The target is immunoglobulin-like and fibronectin type III domain-containing protein 1 from Clupeocephala, possibly a single domain of it.

Target sequence: MLLVGIKKKSKVPGVMITQYVEEIPEGKSHPDFTRKPIALTIQEGKLAIFKAICVGEPYPTVTWGRNNGEVTDPEKYQPKFDPNSLEHTLEMPNIKSEQADTYKCFAVNEFGKAVVTVMLNIIEVGYKKKKAQATTETR

Starting binder sequence: SEVEEEVEEYILFDLTELVFDLVDEAKSLEELLKKVKKQFIKDFKEWAEEEYEDEEDIKKAKKKLKKLKWDDILWALESIAKYLLKEKEEKEKQ

Predicted starting complex, target first:
């Protein structure tokens, strides 16, 4: 069976979609992300959450990853799934600057895989922050 | 283009900051997300008019604003908004 790679531009900022599809029996389907995360720019120490919904028959296995490390430390990364809404989230409380990266959400079943790629940018404390703002003086 | 890149950077930065800034002014998820959208549109228009001297560049920026898929954007921010509202609610019980 030949896998055909299809790349699609996302209309959501900072998101790219890559799908690998093959010929599929009736009643089955490859994974597809129907709702996608957006890229985030978060001040250090605050909360970031990526959220996605996917479909596929059989329902795909969904995992999160990043380019420059592992998404495994439970104090930094809390993946969750709500079976009623089919929402997959990656919660990242108290974000650290080292967590700035390209993140990926993978959905895989026997008929293909889909990948959503999304950026997390992190602003260090004091940059453009109103309460810590001394912008008019920090020249 | 350069204008499109600068607009995308502004969108990525300002939207999440508004969720954090406005959570204390909202009583529900729906109210918070509506406030974020309304304030972002206001702030974006002001930013574009201050950032660019050329009327054509200002129009490019405002055209990008009109093309935003707000249902997708607000859906993506919903979990952060819910988390913050729950956190606020727990503090008010003390």
């Amino acid at each position: 069976m030949l896998l055909v790679g299809i790349k699609k531009k996302s209309k959501v900022p900072g998101v790219m979609i890559t799908q690998y599809v093959e010929e599929i029996p009736e009643g089955k389907s490859h994974p597809d992300f129907t709702r996608k995360p957006i890229a985030l720019t978060i001040q250090e120490g605050k909360l970031a959450i990526f959220k996605a919904i996917c479909v596929g028959e059989p329902y795909p296995t969904v995992t999160w990853g990043r380019n420059n490390g592992e998404v495994t430390d439970p104090e930094k990364y809390q993946p969750k799934f709500d079976p009623n809404s089919l929402e997959h989230t990656l919660e990242m409380p108290n974000i650290k600057s080292e967590q700035a990266d390209t993140y990926k959400c993978f959905a895989v079943n026997e008929f293909g895989k889909a990948v959503v790629t999304v950026m997390l940018n992190i602003i260090e404390v004091g940059y453009k922050k109103k309460k810590a703002q001394a912008t008019t003086e920090t020249r | 283009s350069e204008v499109e890149e600068e607009v995308e950077e502004y969108i990525l930065f300002d939207l999440t900051e508004l969720v954090f800034d406005l959570v204390d002014e909202a009583k529900s998820l729906e109210e918070l997300l509506k406030k974020v959208k309304k304030q972002f549109i206001k702030d974006f228009k002001e930013w574009a008019e201050e950032e660019y001297e050329d009327e054509e560049d200002i129009k490019k920026a405002k055209k990008k604003l009109k093309k935003l898929k707000w249902d997708d954007i607000l859906w993506a921010l919903e979990s952060i908004a819910k988390y913050l509202l729950k956190e606020k609610e727990e503090k008010e019980k003390q």

All structures and outcomes here come from computational predictions of the interface, not from measurements.

The first mutant is Thr16Pro + Ser79Gly. In the binder's helix 1, Thr16 hydrogen-bonds to the backbone of target Thr41 and rests on target Ile42; in helix 4, Ser79 lies against target Ile49. Predicted affinity climbs, and this mutant becomes the parent. Pro16 keeps the Ile42 contact without the hydrogen bond, while Gly79 only grazes Ile49 and Lys51. A nonpolar ring may suit Ile42, and glycine may allow a closer approach, but their effects are not separated.

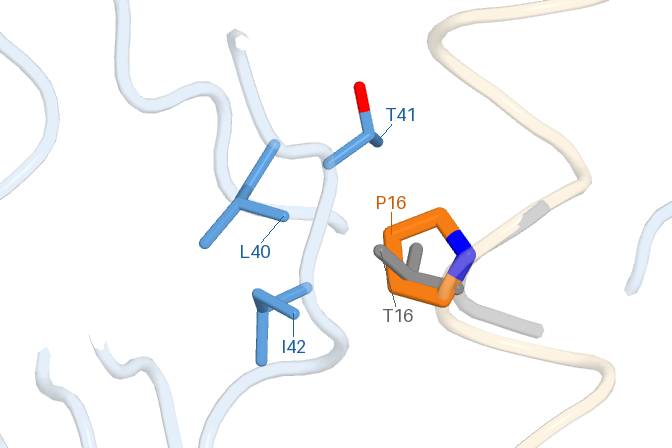
Thr16Pro beside target Leu40, Thr41 and Ile42, with the old side chain gray, the new one orange and target residues blue. Throughout, dashed lines are the polar contacts of just the one model drawn; a bond that most other predictions lack is treated as absent in the text.

Leu12Asn replaces a helix 1 residue that touches target Ala39 and hydrogen-bonds with Thr41. In the model it enhances binding, and it is carried forward. Asn12 still contacts Ala39, and its bond with Thr41 runs backbone to backbone. The smaller, polar side chain may ease this main-chain pairing.

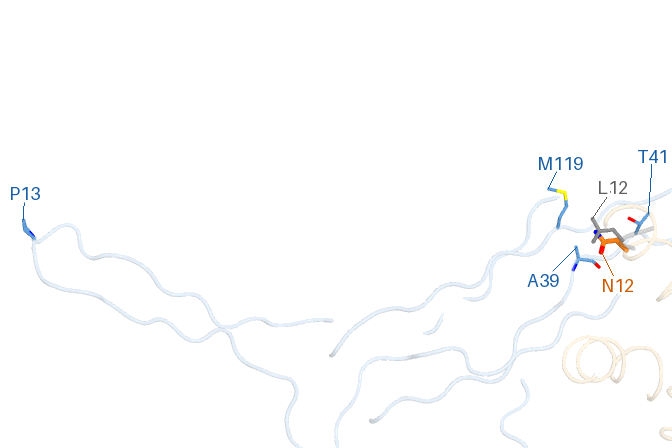
Leu12Asn with target Ala39 and Thr41.

Asp43Leu + Glu46Arg + Glu50Lys + Tyr83Arg alters three helix 2 residues with little or no target contact, along with Tyr83, which covers target Leu47, Ile49 and Glu91. This binder is expected to bind less well. Arg83 forms a salt bridge with Glu91 but loses Ile49 and approaches the like charge of target Lys80, and the pose shifts. The bridge may not repay the lost nonpolar packing, although the helix 2 changes could also contribute.

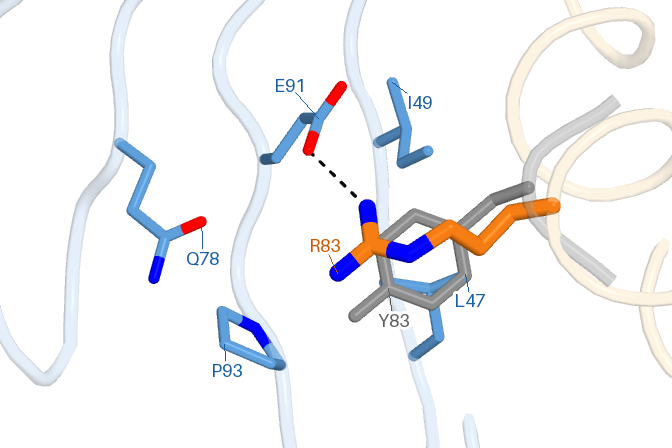
Tyr83Arg with target Leu47, Ile49 and Glu91.

Ile80Leu + Tyr83Ile changes neighbors on helix 4 that both touch target Ile49. The prediction is a regression from the parent. Ile83 retains the tyrosine's partners, but Leu80 moves to target Leu47, from which binder Phe20 and Leu84 disengage as the pose shifts. This patch appears to require shape as well as hydrophobicity.

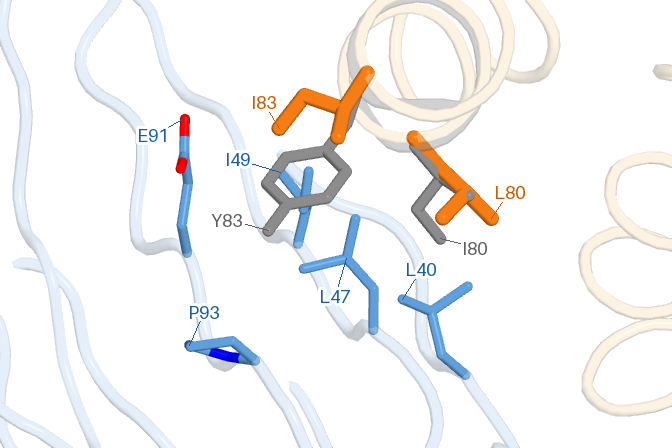
Ile80Leu + Tyr83Ile with target Leu40, Leu47, Ile49 and Glu91.

Phe13Tyr + Asp14Asn + Pro16Asn + Phe20Gln spans helix 1. On the target, Phe13 contacts Thr41, Ile123, Tyr127 and Lys129, Asp14 brushes Lys129, Pro16 meets Leu40 and Ile42, and Phe20 meets Lys46 and Leu47. The computed result is a large setback. Gln20 gains a hydrogen bond to Lys46, but the helix gives up Leu40, Leu47, Tyr127, Lys129 and the salt bridge from binder Glu17 to Lys46. Polar side chains probably cover these leucines poorly.

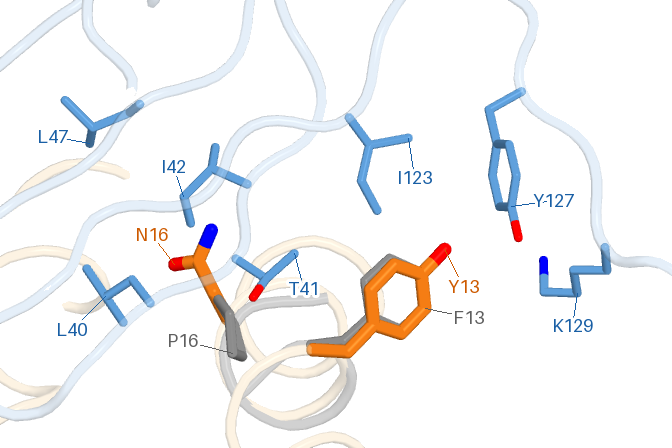
Phe13Tyr and Pro16Asn with target Leu40, Thr41, Ile42 and Ile123.

In Asp72Gly + Gly79Lys, helix 4 is altered at a salt bridge with target Arg35 and at the glycine facing target Ile49 and Lys51. Predicted affinity falls sharply. The bridge disappears, as does the backbone hydrogen bond between binder Asp71 and Arg35. Lys79 presses on Ile49 and Lys51, so added bulk and positive charge may help displace the helix.

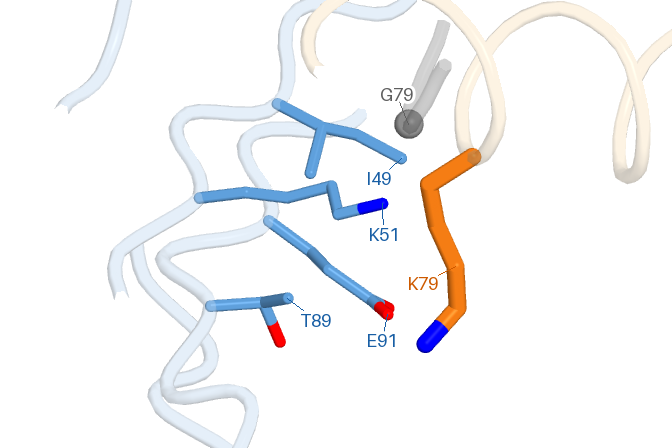
Gly79Lys with target Ile49 and Lys51.

Glu17Trp + Phe20Asn replaces two helix 1 partners of target Lys46: Glu17 forms a salt bridge with it and touches Lys129, while Phe20 also covers Leu47. Modeled binding is severely impaired. Trp17 lies against target Ile123 and Tyr127 through Lys129, whereas Asn20 scarcely reaches Lys46. The new packing apparently cannot compensate for releasing Lys46 and Leu47.

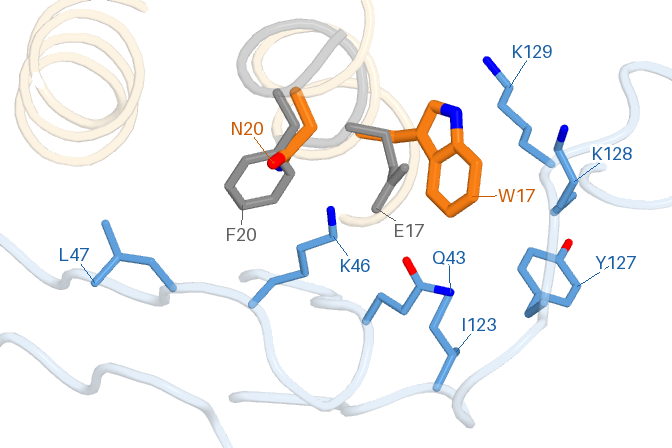
Glu17Trp + Phe20Asn with target Lys46, Leu47, Ile123 and Tyr127.

Asp43Val + Glu50Asn + Leu77Gln + Glu78Tyr combines two peripheral helix 2 sites with Leu77, which touches target Ile38, and Glu78, which pairs with target Lys51. The mutant is expected to bind far worse. No reliable complex emerges, so new contacts cannot be assigned. Removing a nonpolar contact and three acids opposite a basic surface is a possible cause.

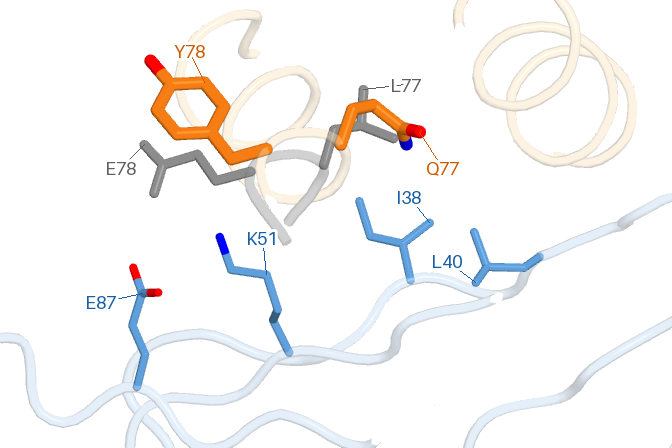
Leu77Gln and Glu78Tyr with target Ile38, Lys51 and Glu87.

Ile73Trp enlarges a helix 4 residue that just reaches target Ile38. The prediction shows essentially no change, and the parent is retained. Trp73 covers Ile38 and Leu40, but the pose shifts and binder residues 12, 16 and 76 each lose a contact. Gains and losses seem to cancel.

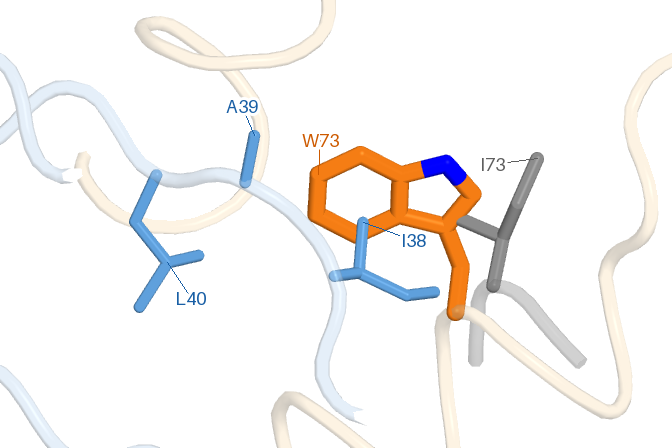
Ile73Trp with target Ile38, Ala39 and Leu40.

Asn12Gln + Lys69Asp + Ile73Val + Lys91Arg involves the binder's contact with target Ala39 and Thr41, its light touch on Ile38, and two lysines with no stable target partner. The computed result is an improvement, giving a new parent. Gln12 keeps the main-chain bond and adds target Leu40, while binder Asp71 gains a salt bridge with target Arg35. Asp69, in a nearby binder loop, may favor that bridge by making the region more acidic, though it makes no steady contact itself.

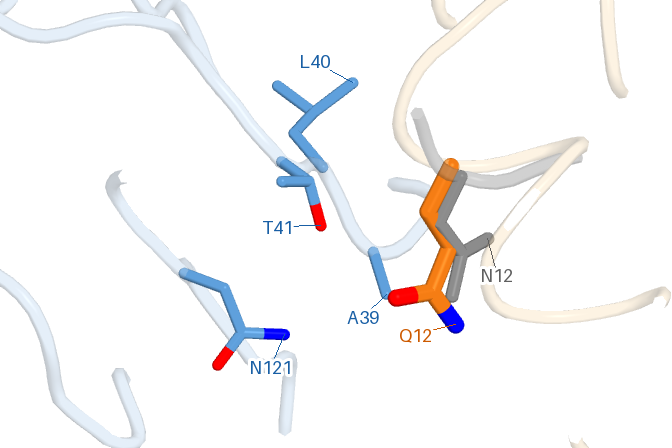
Asn12Gln with target Ala39, Leu40 and Thr41.

Asp43Asn + Asp72Glu modifies acids that now pair with target Lys130 and Arg35, respectively. Predicted affinity is preserved, and the parent stays. Glu72 maintains the Arg35 bridge, while Asn43 lets go of Lys130. Either acid therefore seems adequate at 72, and the helix 2 bridge appears dispensable.

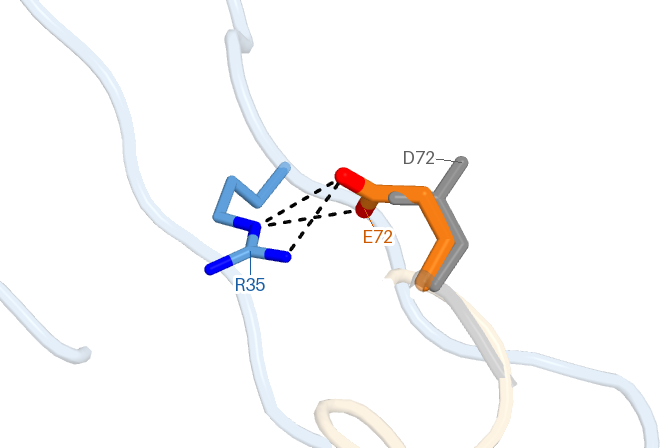
Asp72Glu with target Arg35.

Pro16Asn + Ile41Lys replaces the proline on target Leu40 and Ile42 and a helix 2 residue without steady target contact. Binding is greatly weakened in the model. Asn16 holds only Ile42, and binder Gln12 loses both Leu40 and its main-chain bond to target Thr41. Proline may help seat helix 1 on this strand, but Lys41 could also disturb the binder's own fold.

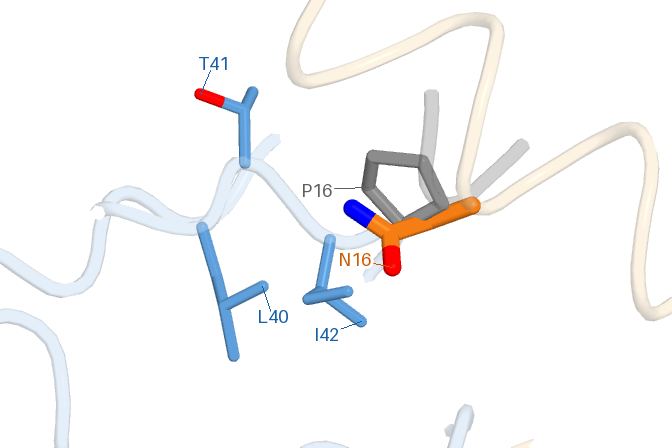
Pro16Asn with target Leu40, Thr41 and Ile42.

Asp14Glu + Leu77Phe + Glu78Asp + Tyr83Leu affects salt bridges to target Lys130 and Lys51, the Ile38 contact, and the ring over Leu47, Ile49 and Glu91. This binder is predicted to bind worse. Asp78 keeps Lys51, but Glu14 loses Lys130, Phe77 hardly meets Ile38, and Leu83 no longer reaches Glu91. The bridge from binder Asp71 to Arg35 also breaks, so several small losses may accumulate.

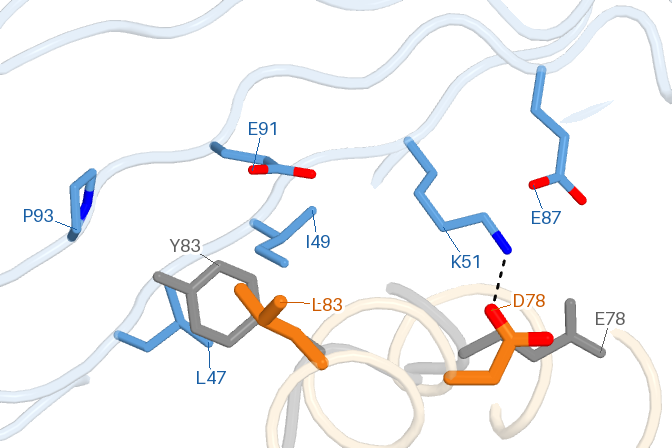
Glu78Asp and Tyr83Leu with target Leu47, Ile49, Lys51 and Glu91.

Phe20His + Ala76Ser changes the ring on target Lys46 and Leu47 and the methyl group against target Pro37 and Ile38. The prediction is a steep regression. His20 retains only Lys46, and Ser76 only Ile38. Both sites probably prefer nonpolar groups; like glutamine and asparagine, histidine at 20 fails to hold Leu47, though none is tested alone.

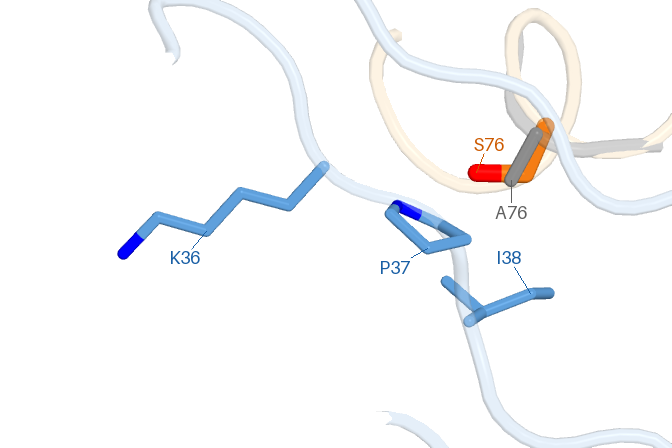
Ala76Ser with target Lys36, Pro37 and Ile38.

Tyr83Phe removes the hydroxyl from the ring lying across target Leu47, Ile49 and Glu91. The computed effect is neutral, and the parent keeps tyrosine. Phe83 makes the same contacts, suggesting that the ring does the work and the hydroxyl adds little.

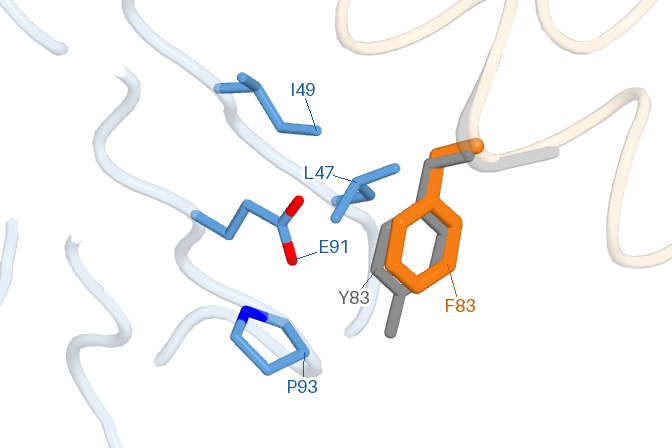
Tyr83Phe with target Leu47, Ile49 and Glu91.

Leu84His replaces a helix 4 residue resting on target Leu47. Predicted affinity drops. His84 makes only glancing contact, binder Phe20 loses Lys46 and Leu47, and binder Tyr83 loses Glu91. Leu84 thus appears to support a nonpolar cluster that brings both helices onto Leu47.

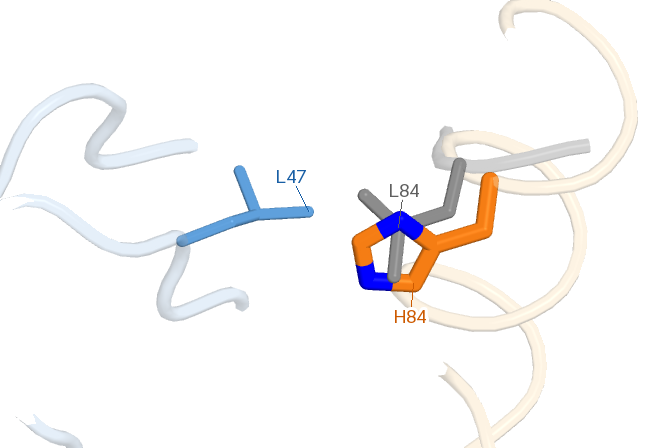
Leu84His with target Leu47.

Asp71Gln + Glu78Arg exchanges two helix 4 acids, paired with target Arg35 and Lys51, respectively. Modeled binding is strongly impaired. Gln71 loses both the salt bridge and the backbone hydrogen bond, Arg78 places a positive charge beside Lys51, and the pose shifts. Lost charge complementarity is the likely explanation.

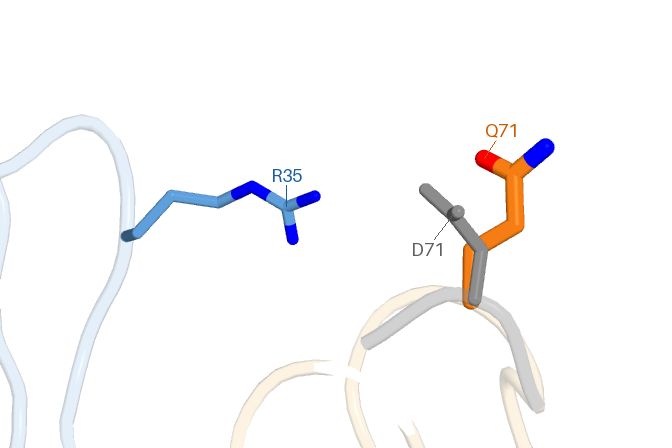
Asp71Gln with target Arg35.

Gln12Asn shortens the residue that contacts target Ala39 and Leu40 and bonds to the Thr41 backbone. The binder is expected to bind about equally well, and Gln12 stays. Asn12 preserves all these interactions. The earlier gain that accompanied Asn12Gln therefore probably owes more to the substitutions at 69, 73 or 91.

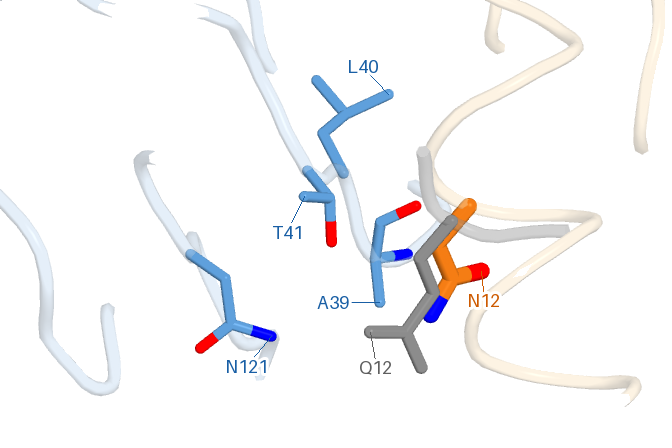
Gln12Asn with target Ala39, Leu40 and Thr41.

Gln12Lys + Pro16Gln + Leu77Val + Gly79Leu alters two helix 1 contacts along target Ala39 to Ile42 and two helix 4 positions facing Ile38 and Ile49. The prediction is a large regression. Gln16 adds a hydrogen bond to the target Leu47 backbone and Leu79 packs on Ile49 and Thr89, but Lys12 loses the Thr41 bond and Val77 largely leaves Ile38. The pose shifts, suggesting again that bulk at 79 may be hard to accommodate.

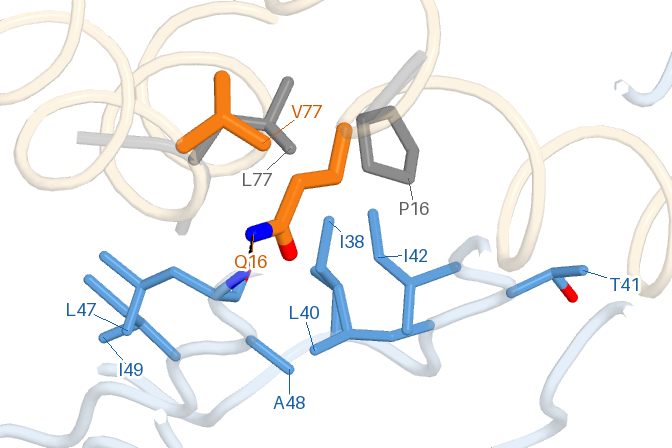
Pro16Gln and Leu77Val with target Ile38, Leu40, Ile42 and Leu47.

The best design is Leu12Gln + Thr16Pro + Lys69Asp + Ile73Val + Ser79Gly + Lys91Arg relative to the start. It is predicted to bind far better than the starting binder, with a confidently modeled interface.

Final binder sequence: SEVEEEVEEYIQFDLPELVFDLVDEAKSLEELLKKVKKQFIKDFKEWAEEEYEDEEDIKKAKKKLKKLDWDDVLWALEGIAKYLLKEKEEREKQ

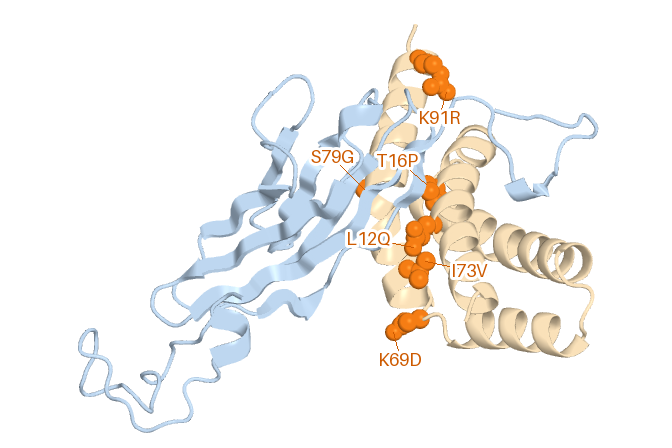
The final complex, with the target pale blue, the binder pale orange and side chains that differ from the start as orange spheres.

The predictions favor a nonpolar center flanked by acids, carried by binder helices 1 and 4. Phe20, Ile80, Leu84 and an aromatic ring at 83 cover target Leu47 and Ile49, while Ala76 and Leu77 meet target Pro37 and Ile38. Asparagine or glutamine at 12 accompanies main-chain pairing with target Thr41, with Pro16 and Phe13 packing nearby. Binder Trp75 spans target Arg35, Lys51 to Ile53 and Glu87, although it is never varied. Acids are favored at binder positions 71 and 72 for target Arg35, at 78 for Lys51, and at 17 for Lys46. The predictions disfavor polar replacements in the nonpolar cluster, positive charge facing Lys51, large side chains at 79, and new contacts that displace established ones. Most of these preferences are inferred from combined substitutions, so individual contributions remain uncertain.